How does a small protein grip a surface that is greasy in the middle and charged at the edges? The site we are looking at, on a PadR family transcriptional regulator from a Candidatus Bathyarchaeota archaeon, is mostly helical, with aromatic and aliphatic side chains bordered by lysine and arginine. A binder has to cover the nonpolar part without stranding polar groups away from water.

The target sequence is: MGDAVWNSISQSFKDGLLELIILRLVNDGPSQTAKKSELTKQLAKKAGIWLSEFQVLVILKRLEKHGMLKRIPNSQIFGITAHGKEEIYDRVSQMERFIGYVKEGSP

We start from this 66-residue minibinder: SEESEEEYIRMLRRGFGEAFEQIAKKIAEKQKELEKATSKEERERILREIMELIAPLFELVLKILQ

Every structure and every change in binding here is computed, and none is measured. The binder's second helix runs past the target's Trp6, Lys14 and Ile49, while its third lies along the target's Phe13, Leu17, Met95 and Phe98. Each variant is compared with the best design so far, which we call the parent.

## Variant 1: positions 52 and 62

With lysine in place of Glu52 and aspartate in place of Leu62, the binder is predicted to bind far worse. No reliable pose emerges. In the parent, Glu52 only grazes the target's Val102, but Leu62 rests against its Val92 and Met95. Burying a carboxylate there is a plausible cost, though the mutations are not tested separately.

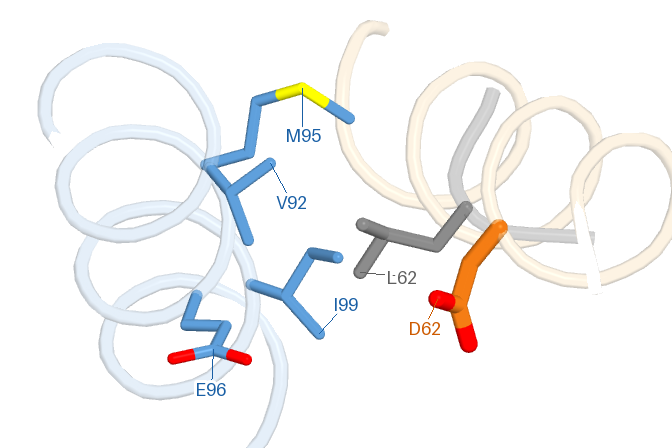
Aspartate in place of Leu62 near the target's Val92, Met95, Glu96 and Ile99, with the old side chain gray, the new one orange and target residues blue. The close-ups each come from a single predicted structure, whose polar contacts are dashed; the description keeps to bonds found in a majority of the models.

## Variant 2: positions 21 and 51

Now we have tyrosine in place of Glu21 and phenylalanine in place of Met51. Computed binding goes down, and the pose is uncertain. Glu21 makes a salt bridge to the target's Lys14, which tyrosine cannot replace. Flexible Met51 fits against the target's Phe98, Tyr101 and Val102, where a rigid ring may settle less easily.

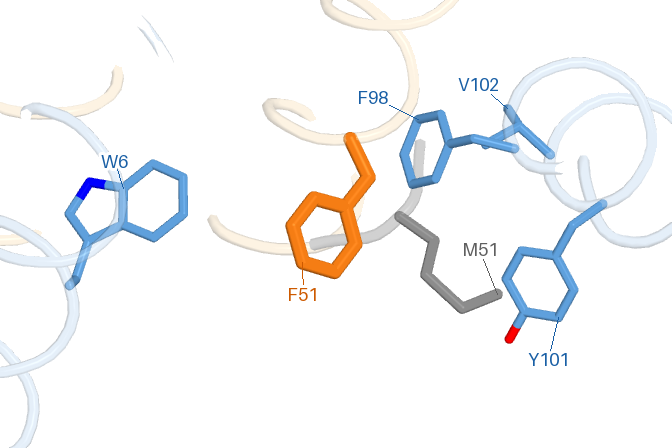
Phenylalanine in place of Met51, with the target's Trp6, Phe98, Tyr101 and Val102.

## Variant 3: position 11

Tyrosine in place of Met11 leaves predicted binding about the same. Neither side chain keeps steady contact with the target from this spot on the first helix, and the parent stays.

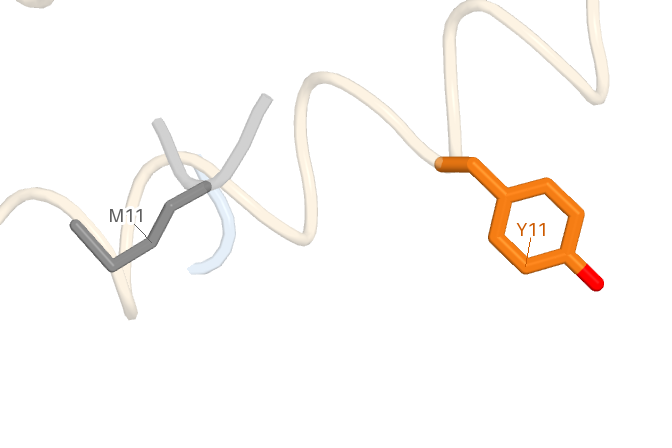
Tyrosine in place of Met11, the old binder laid onto the new pose, with no target residue near enough to draw.

## Variant 4: position 28

With glycine in place of Ala28, computed binding hardly moves. Most contact with the target's Trp6 goes with the methyl group, while the binder's Arg13 gains a backbone hydrogen bond to the target's Gly48. That methyl seems dispensable, but we keep the parent.

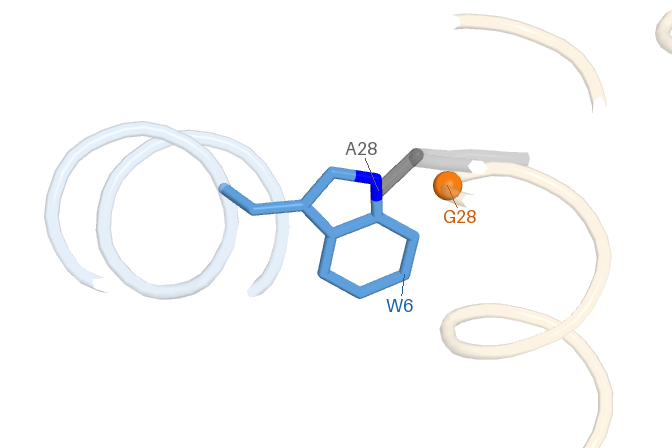
Glycine in place of Ala28, beside the target's Trp6.

## Variant 5: positions 20, 31, 49 and 61

Take leucine in place of Phe20, valine in place of Gln31, aspartate in place of Glu49 and leucine in place of Val61. This variant is expected to be a stronger binder, and it becomes the parent.

The binder's Leu20 keeps contact with the target's Lys14 and trades Leu17 for Phe13. Val31 lies against the target's Trp6, whereas glutamine only brushed Ile9. The longer Leu61 adds the target's Ile21 to Leu17 and Met95, and position 49 stays out of contact. A closer nonpolar fit is a reasonable explanation, but no single mutation can take the credit.

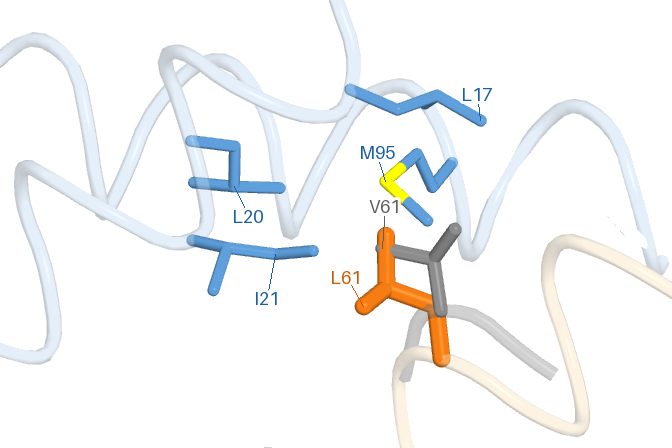
Leucine in place of Val61, with the target's Leu17, Leu20, Ile21 and Met95.

## Variant 6: positions 13, 21, 32 and 58

This binder has tyrosine in place of Arg13, arginine in place of Glu21, phenylalanine in place of Lys32 and tyrosine in place of Phe58. Computed binding falls steeply, leaving no dependable pose. Arg13 has no steady partner, but Glu21 and Lys32 give up salt bridges to the target's Lys14 and Asp3. Phe58 sits among the target's Phe13, Leu17, Met95, Phe98 and Ile99, where a hydroxyl may find nothing to bond with.

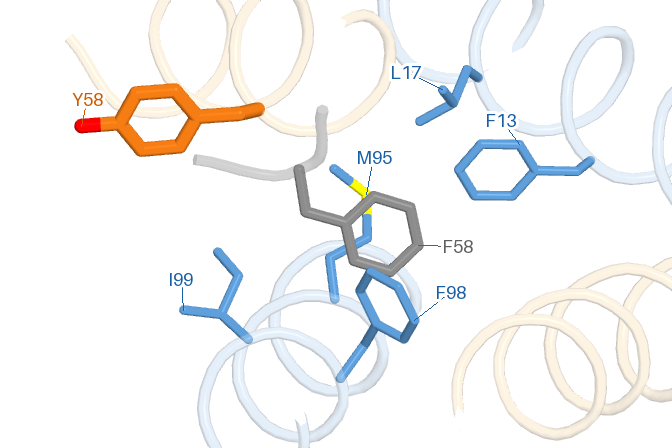
Tyrosine in place of Phe58, with the target's Phe13, Leu17, Met95, Phe98 and Ile99.

## Variant 7: positions 18, 21, 24 and 65

Next come arginine in place of Glu18, alanine in place of Glu21, glutamine in place of Ala24 and tyrosine in place of Leu65. We expect a much weaker binder, and its placement is unclear. Glu18 is marginal in the parent, but losing Glu21 again removes the bridge to the target's Lys14. Glutamine may fit poorly beside the target's Ser10 and Lys14, as may tyrosine against its Leu20 and Arg24.

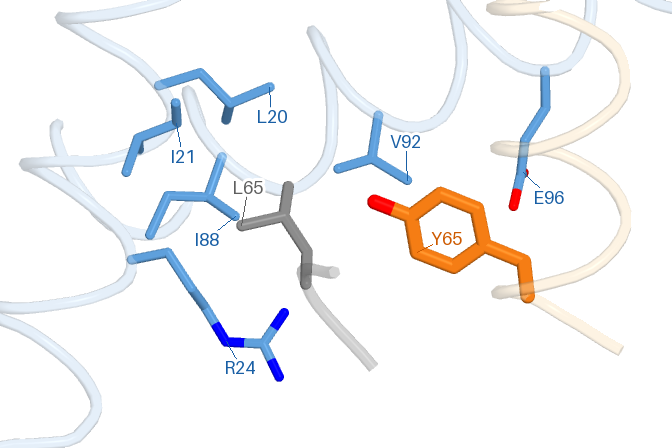
Tyrosine in place of Leu65, the variant laid onto the earlier pose, with the target's Leu20, Ile21, Arg24, Val92 and Glu96.

## Variant 8: positions 27, 35, 52 and 58

With leucine in place of Ile27, phenylalanine in place of Glu35, aspartate in place of Glu52 and tyrosine in place of Phe58, the design is predicted to bind far worse. Again there is no trustworthy pose. In the parent, Ile27 touches the target's Phe13, and Glu35 its Met1 and Trp6. The recurring tyrosine at 58 is a suspect, though never alone.

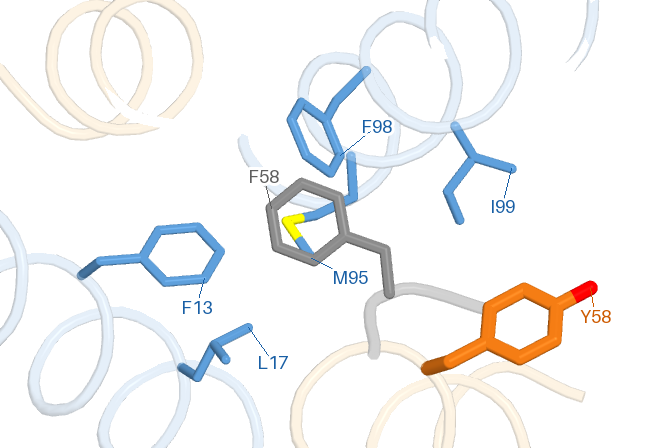
Tyrosine in place of Phe58, amid the target's Phe13, Leu17, Met95, Phe98 and Ile99.

## Variant 9: position 14

Methionine in place of Arg14 is predicted to bind better, and we carry it forward. Neither side chain steadily touches the target. The binder's Ala24 gains some packing against the target's Ser10, but the contacts do not really explain the gain.

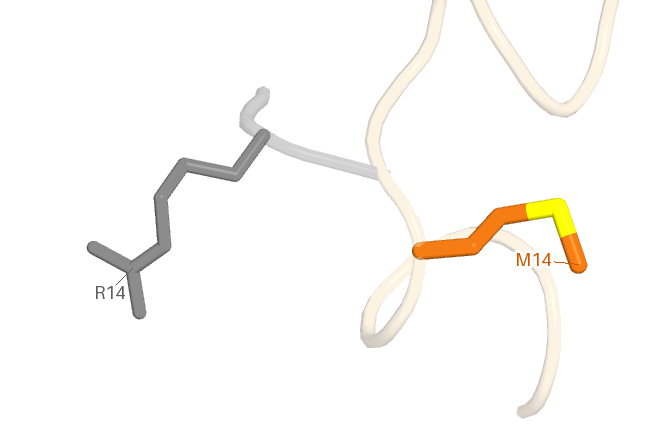
Methionine in place of Arg14, the old binder laid onto the new pose, with no target residue within drawing range.

## Variant 10: positions 20 and 57

Put phenylalanine in place of Leu20 and isoleucine in place of Leu57, and computed binding drops sharply. The restored ring adds contact with the target's Leu17, but Ile57 now scarcely reaches the target's Phe13 and Leu17. The binder's Glu21 and Ala24 also lose their packing on the target's Lys14. Perhaps the larger ring props the second helix away.

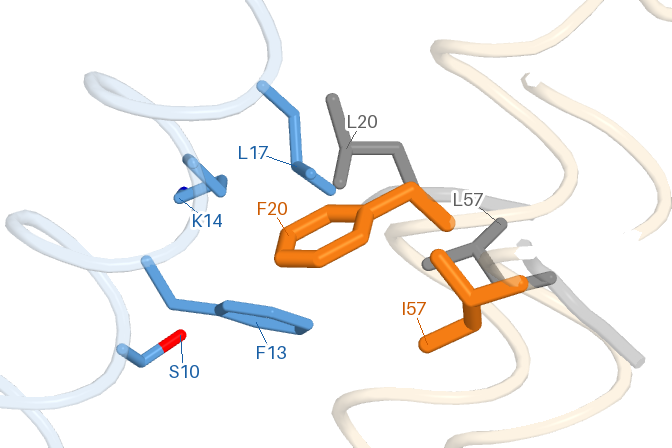
Phenylalanine in place of Leu20 and isoleucine in place of Leu57, with the target's Ser10, Phe13, Lys14 and Leu17.

## Variant 11: position 54

Serine in place of Ile54 is expected to make a far weaker binder. Isoleucine spans the target's Phe13 and Phe98, while serine reaches only Phe98. Farther off, the binder's Arg48 loses hydrogen bonds to the target's Val102 backbone and Ser106. This mutation comes alone, so the position matters, probably because a small polar group leaves a gap between those rings.

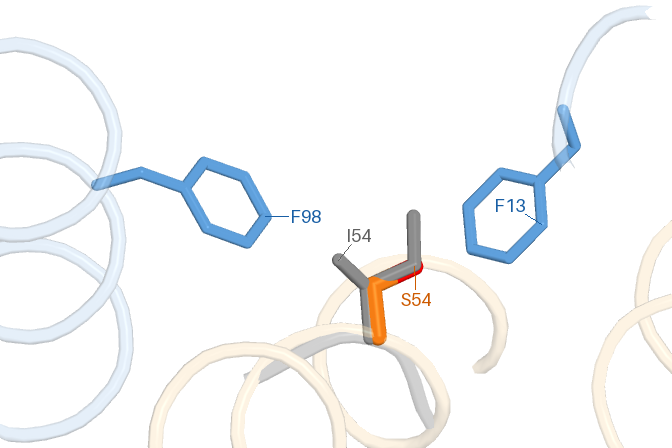
Serine in place of Ile54, with the target's Phe13 and Phe98.

## Variant 12: positions 32, 35, 51 and 65

Here we see arginine in place of Lys32, lysine in place of Glu35, leucine in place of Met51 and phenylalanine in place of Leu65. Computed binding goes down a long way. The first three keep their partners, but Phe65 loses the target's Leu20, and the binder's Arg48 lets go of the target's Gly105. These modest shifts do not clearly account for so large a drop.

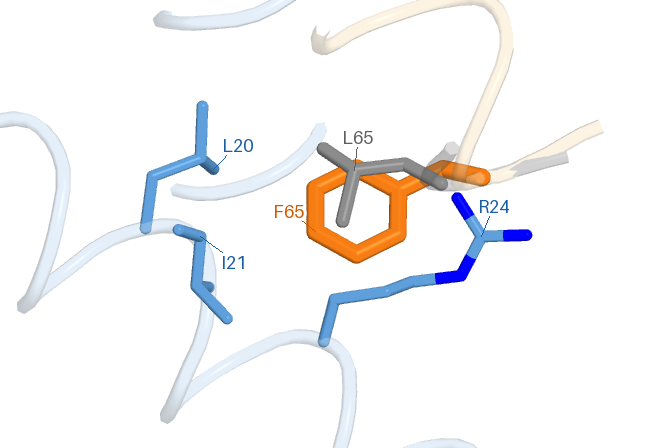
Phenylalanine in place of Leu65, with the target's Leu20, Ile21 and Arg24.

## Variant 13: positions 24 and 64

With leucine in place of Ala24 and leucine in place of Ile64, computed binding goes up, and this is our new parent. Leu24 trades the target's Ser10 for Phe13 while staying against Lys14. Leu64 settles onto the target's Lys46 and Ala47, where isoleucine only skimmed Lys46. The binder's Ile27 also shifts from the target's Phe13 to Trp6. Both leucines plausibly cover more nonpolar surface, including the carbon stems of the lysines, but we cannot divide the credit.

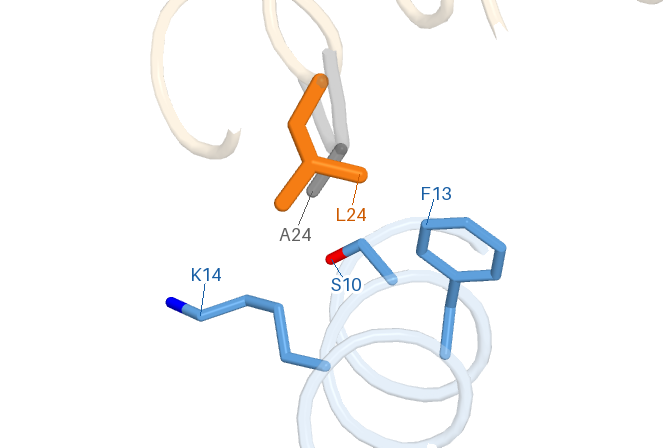
Leucine in place of Ala24, with the target's Ser10, Phe13 and Lys14.

## Variant 14: position 58

Serine in place of Phe58 is predicted to bind far worse. No convincing pose remains. The parent's ring lies against the target's Phe13, Met95, Phe98 and Ile99, so this lone mutation probably hollows out the center of the interface.

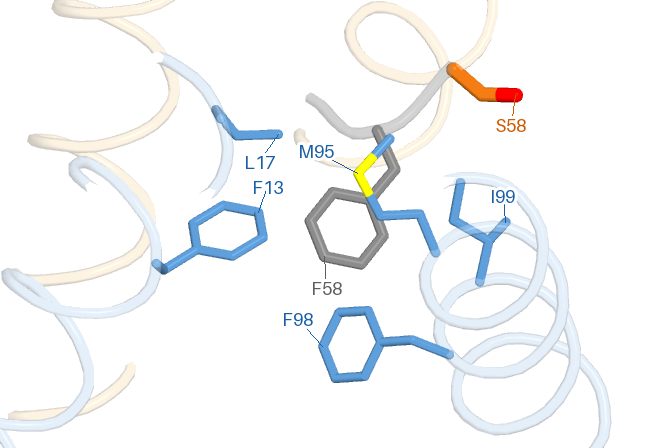
Serine in place of Phe58, with the target's Phe13, Leu17, Met95, Phe98 and Ile99.

## Variant 15: position 31

For glycine in place of Val31, predicted binding is essentially unchanged. Packing against the target's Met1 and Trp6 gives way to a backbone hydrogen bond with Trp6. The binder's Ile27 and Ala28 leave that ring, while its Lys32 pairs with the target's Asp3. This edge seems able to rearrange, and valine stays.

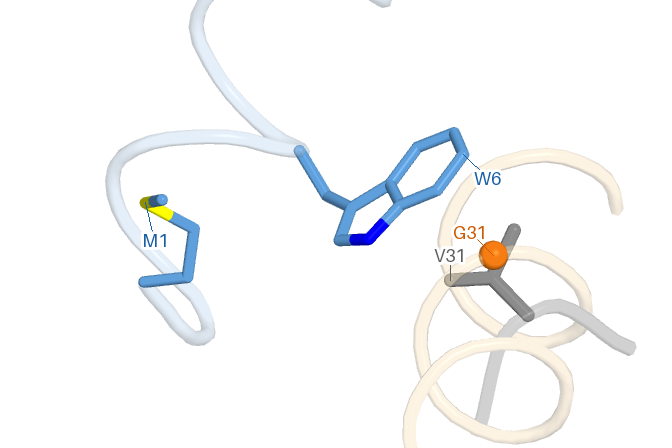
Glycine in place of Val31, with the target's Met1 and Trp6.

## Variant 16: positions 43 and 57

Lysine in place of Arg43, together with isoleucine in place of Leu57, is expected to bind about as well as the parent, which we retain. Position 43 has no steady target contact, and Ile57 still meets the target's Phe13. That turns suspicion in variant 10 toward the binder's Phe20, although the parent has changed since then.

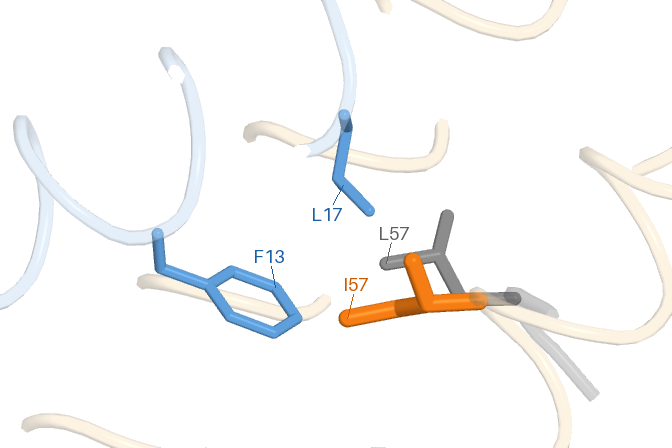
Isoleucine in place of Leu57, with the target's Phe13 and Leu17.

## Variant 17: positions 48, 61, 62 and 64

Consider histidine in place of Arg48, methionine in place of Leu61, glycine in place of Leu62 and tyrosine in place of Leu64. The prediction is a much weaker binder, with no settled pose. Arg48 hydrogen-bonds to the target's Ser106 and the backbone of its Val102 and Gly105, a reach histidine probably lacks. Glycine removes the side chain covering the target's Val92 and Met95, and the other mutations reshape the neighboring leucine contacts.

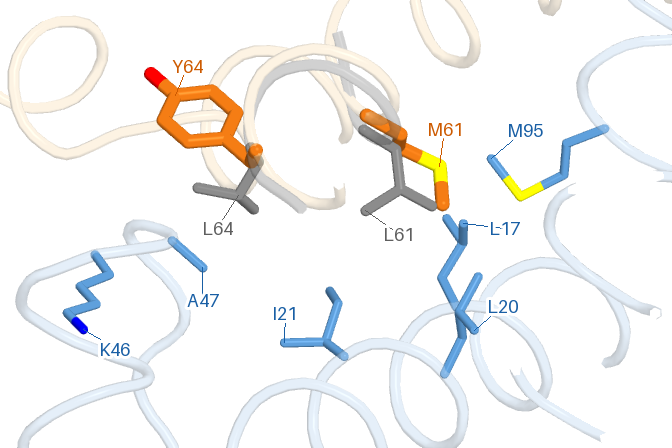
Tyrosine in place of Leu64 and methionine in place of Leu61, with the target's Leu17, Ile21, Lys46, Ala47 and Met95.

## Variant 18: positions 51 and 54

With isoleucine in place of Met51 and tyrosine in place of Ile54, computed binding falls heavily. Ile51 keeps the target's Phe98 but loses Tyr101 and Val102. Tyr54 adds contact with the target's Phe13, yet touching more is not fitting better. Lost reach at 51, or bulk and polarity at 54, could be responsible.

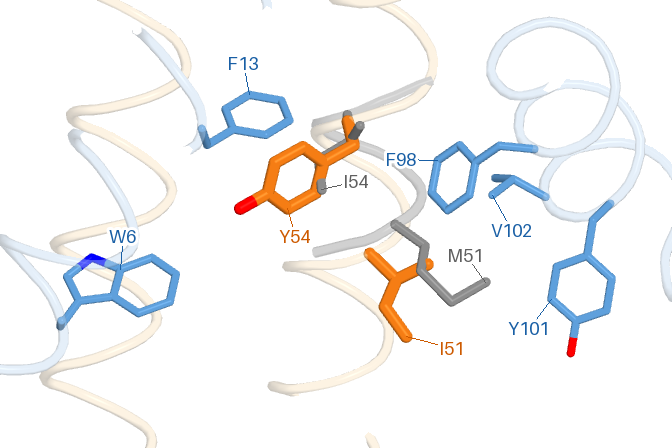
Isoleucine in place of Met51 and tyrosine in place of Ile54, with the target's Trp6, Phe13, Phe98, Tyr101 and Val102.

## Variant 19: positions 16, 24, 48 and 58

This variant has tyrosine in place of Phe16, threonine in place of Leu24, lysine in place of Arg48 and tyrosine in place of Phe58. It is predicted to bind far worse. Tyr16, Thr24 and Tyr58 keep their old partners and add the target's Ala47, Ser10 and Leu17, respectively. Lys48, however, holds none of arginine's contacts despite sharing its charge. Those lost hydrogen bonds and a buried hydroxyl at 58 are both plausible costs.

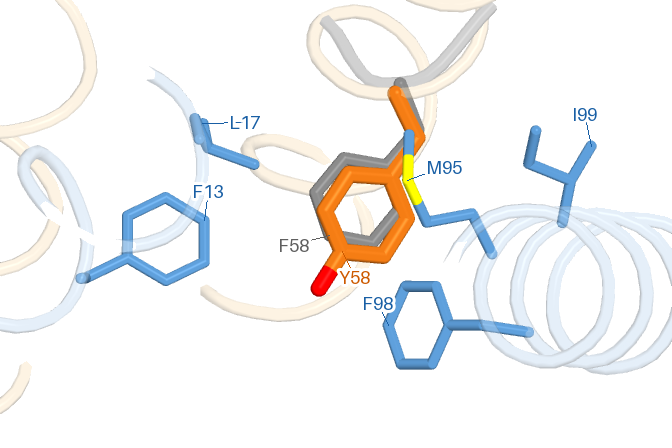
Tyrosine in place of Phe58, surrounded by the target's Phe13, Leu17, Met95, Phe98 and Ile99.

## What this target asks for

The best design is variant 13, which differs from the start by Met14, Leu20, Leu24, Val31, Asp49, Leu61 and Leu64. It is predicted to bind far better than the starting design, and its modelled interface is confident.

Its sequence is: SEESEEEYIRMLRMGFGEALEQILKKIAEKVKELEKATSKEERERILRDIMELIAPLFELLLKLLQ

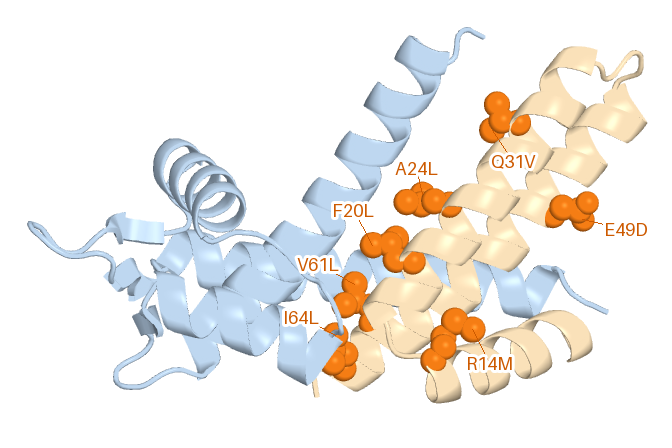
The final complex, target pale blue and binder pale orange, with side chains that differ from the start as orange spheres.

The predictions favor a nonpolar third helix built around the binder's Phe58 and Ile54, facing the target's Phe13, Met95 and Phe98. Those two positions have the most direct evidence. Around them, the favored design has flexible methionine at 51 and leucines at 61, 62, 64 and 65, with leucines at 20 and 24 covering the target's Phe13 and Lys14.

At the rim, the predictions favor keeping the binder's Glu21 opposite the target's Lys14, and its Arg48 by the target's Gly105 and Ser106, though neither is tested alone. Binder positions 28 and 31 look forgiving, and methionine at 14 helps for reasons the contacts leave open.

What they disfavor most clearly is serine at 54 or 58. On the weaker evidence of combined mutations, they also argue against tyrosine at 58, aspartate or glycine at 62, and aromatic rings at 20, 51 or 65.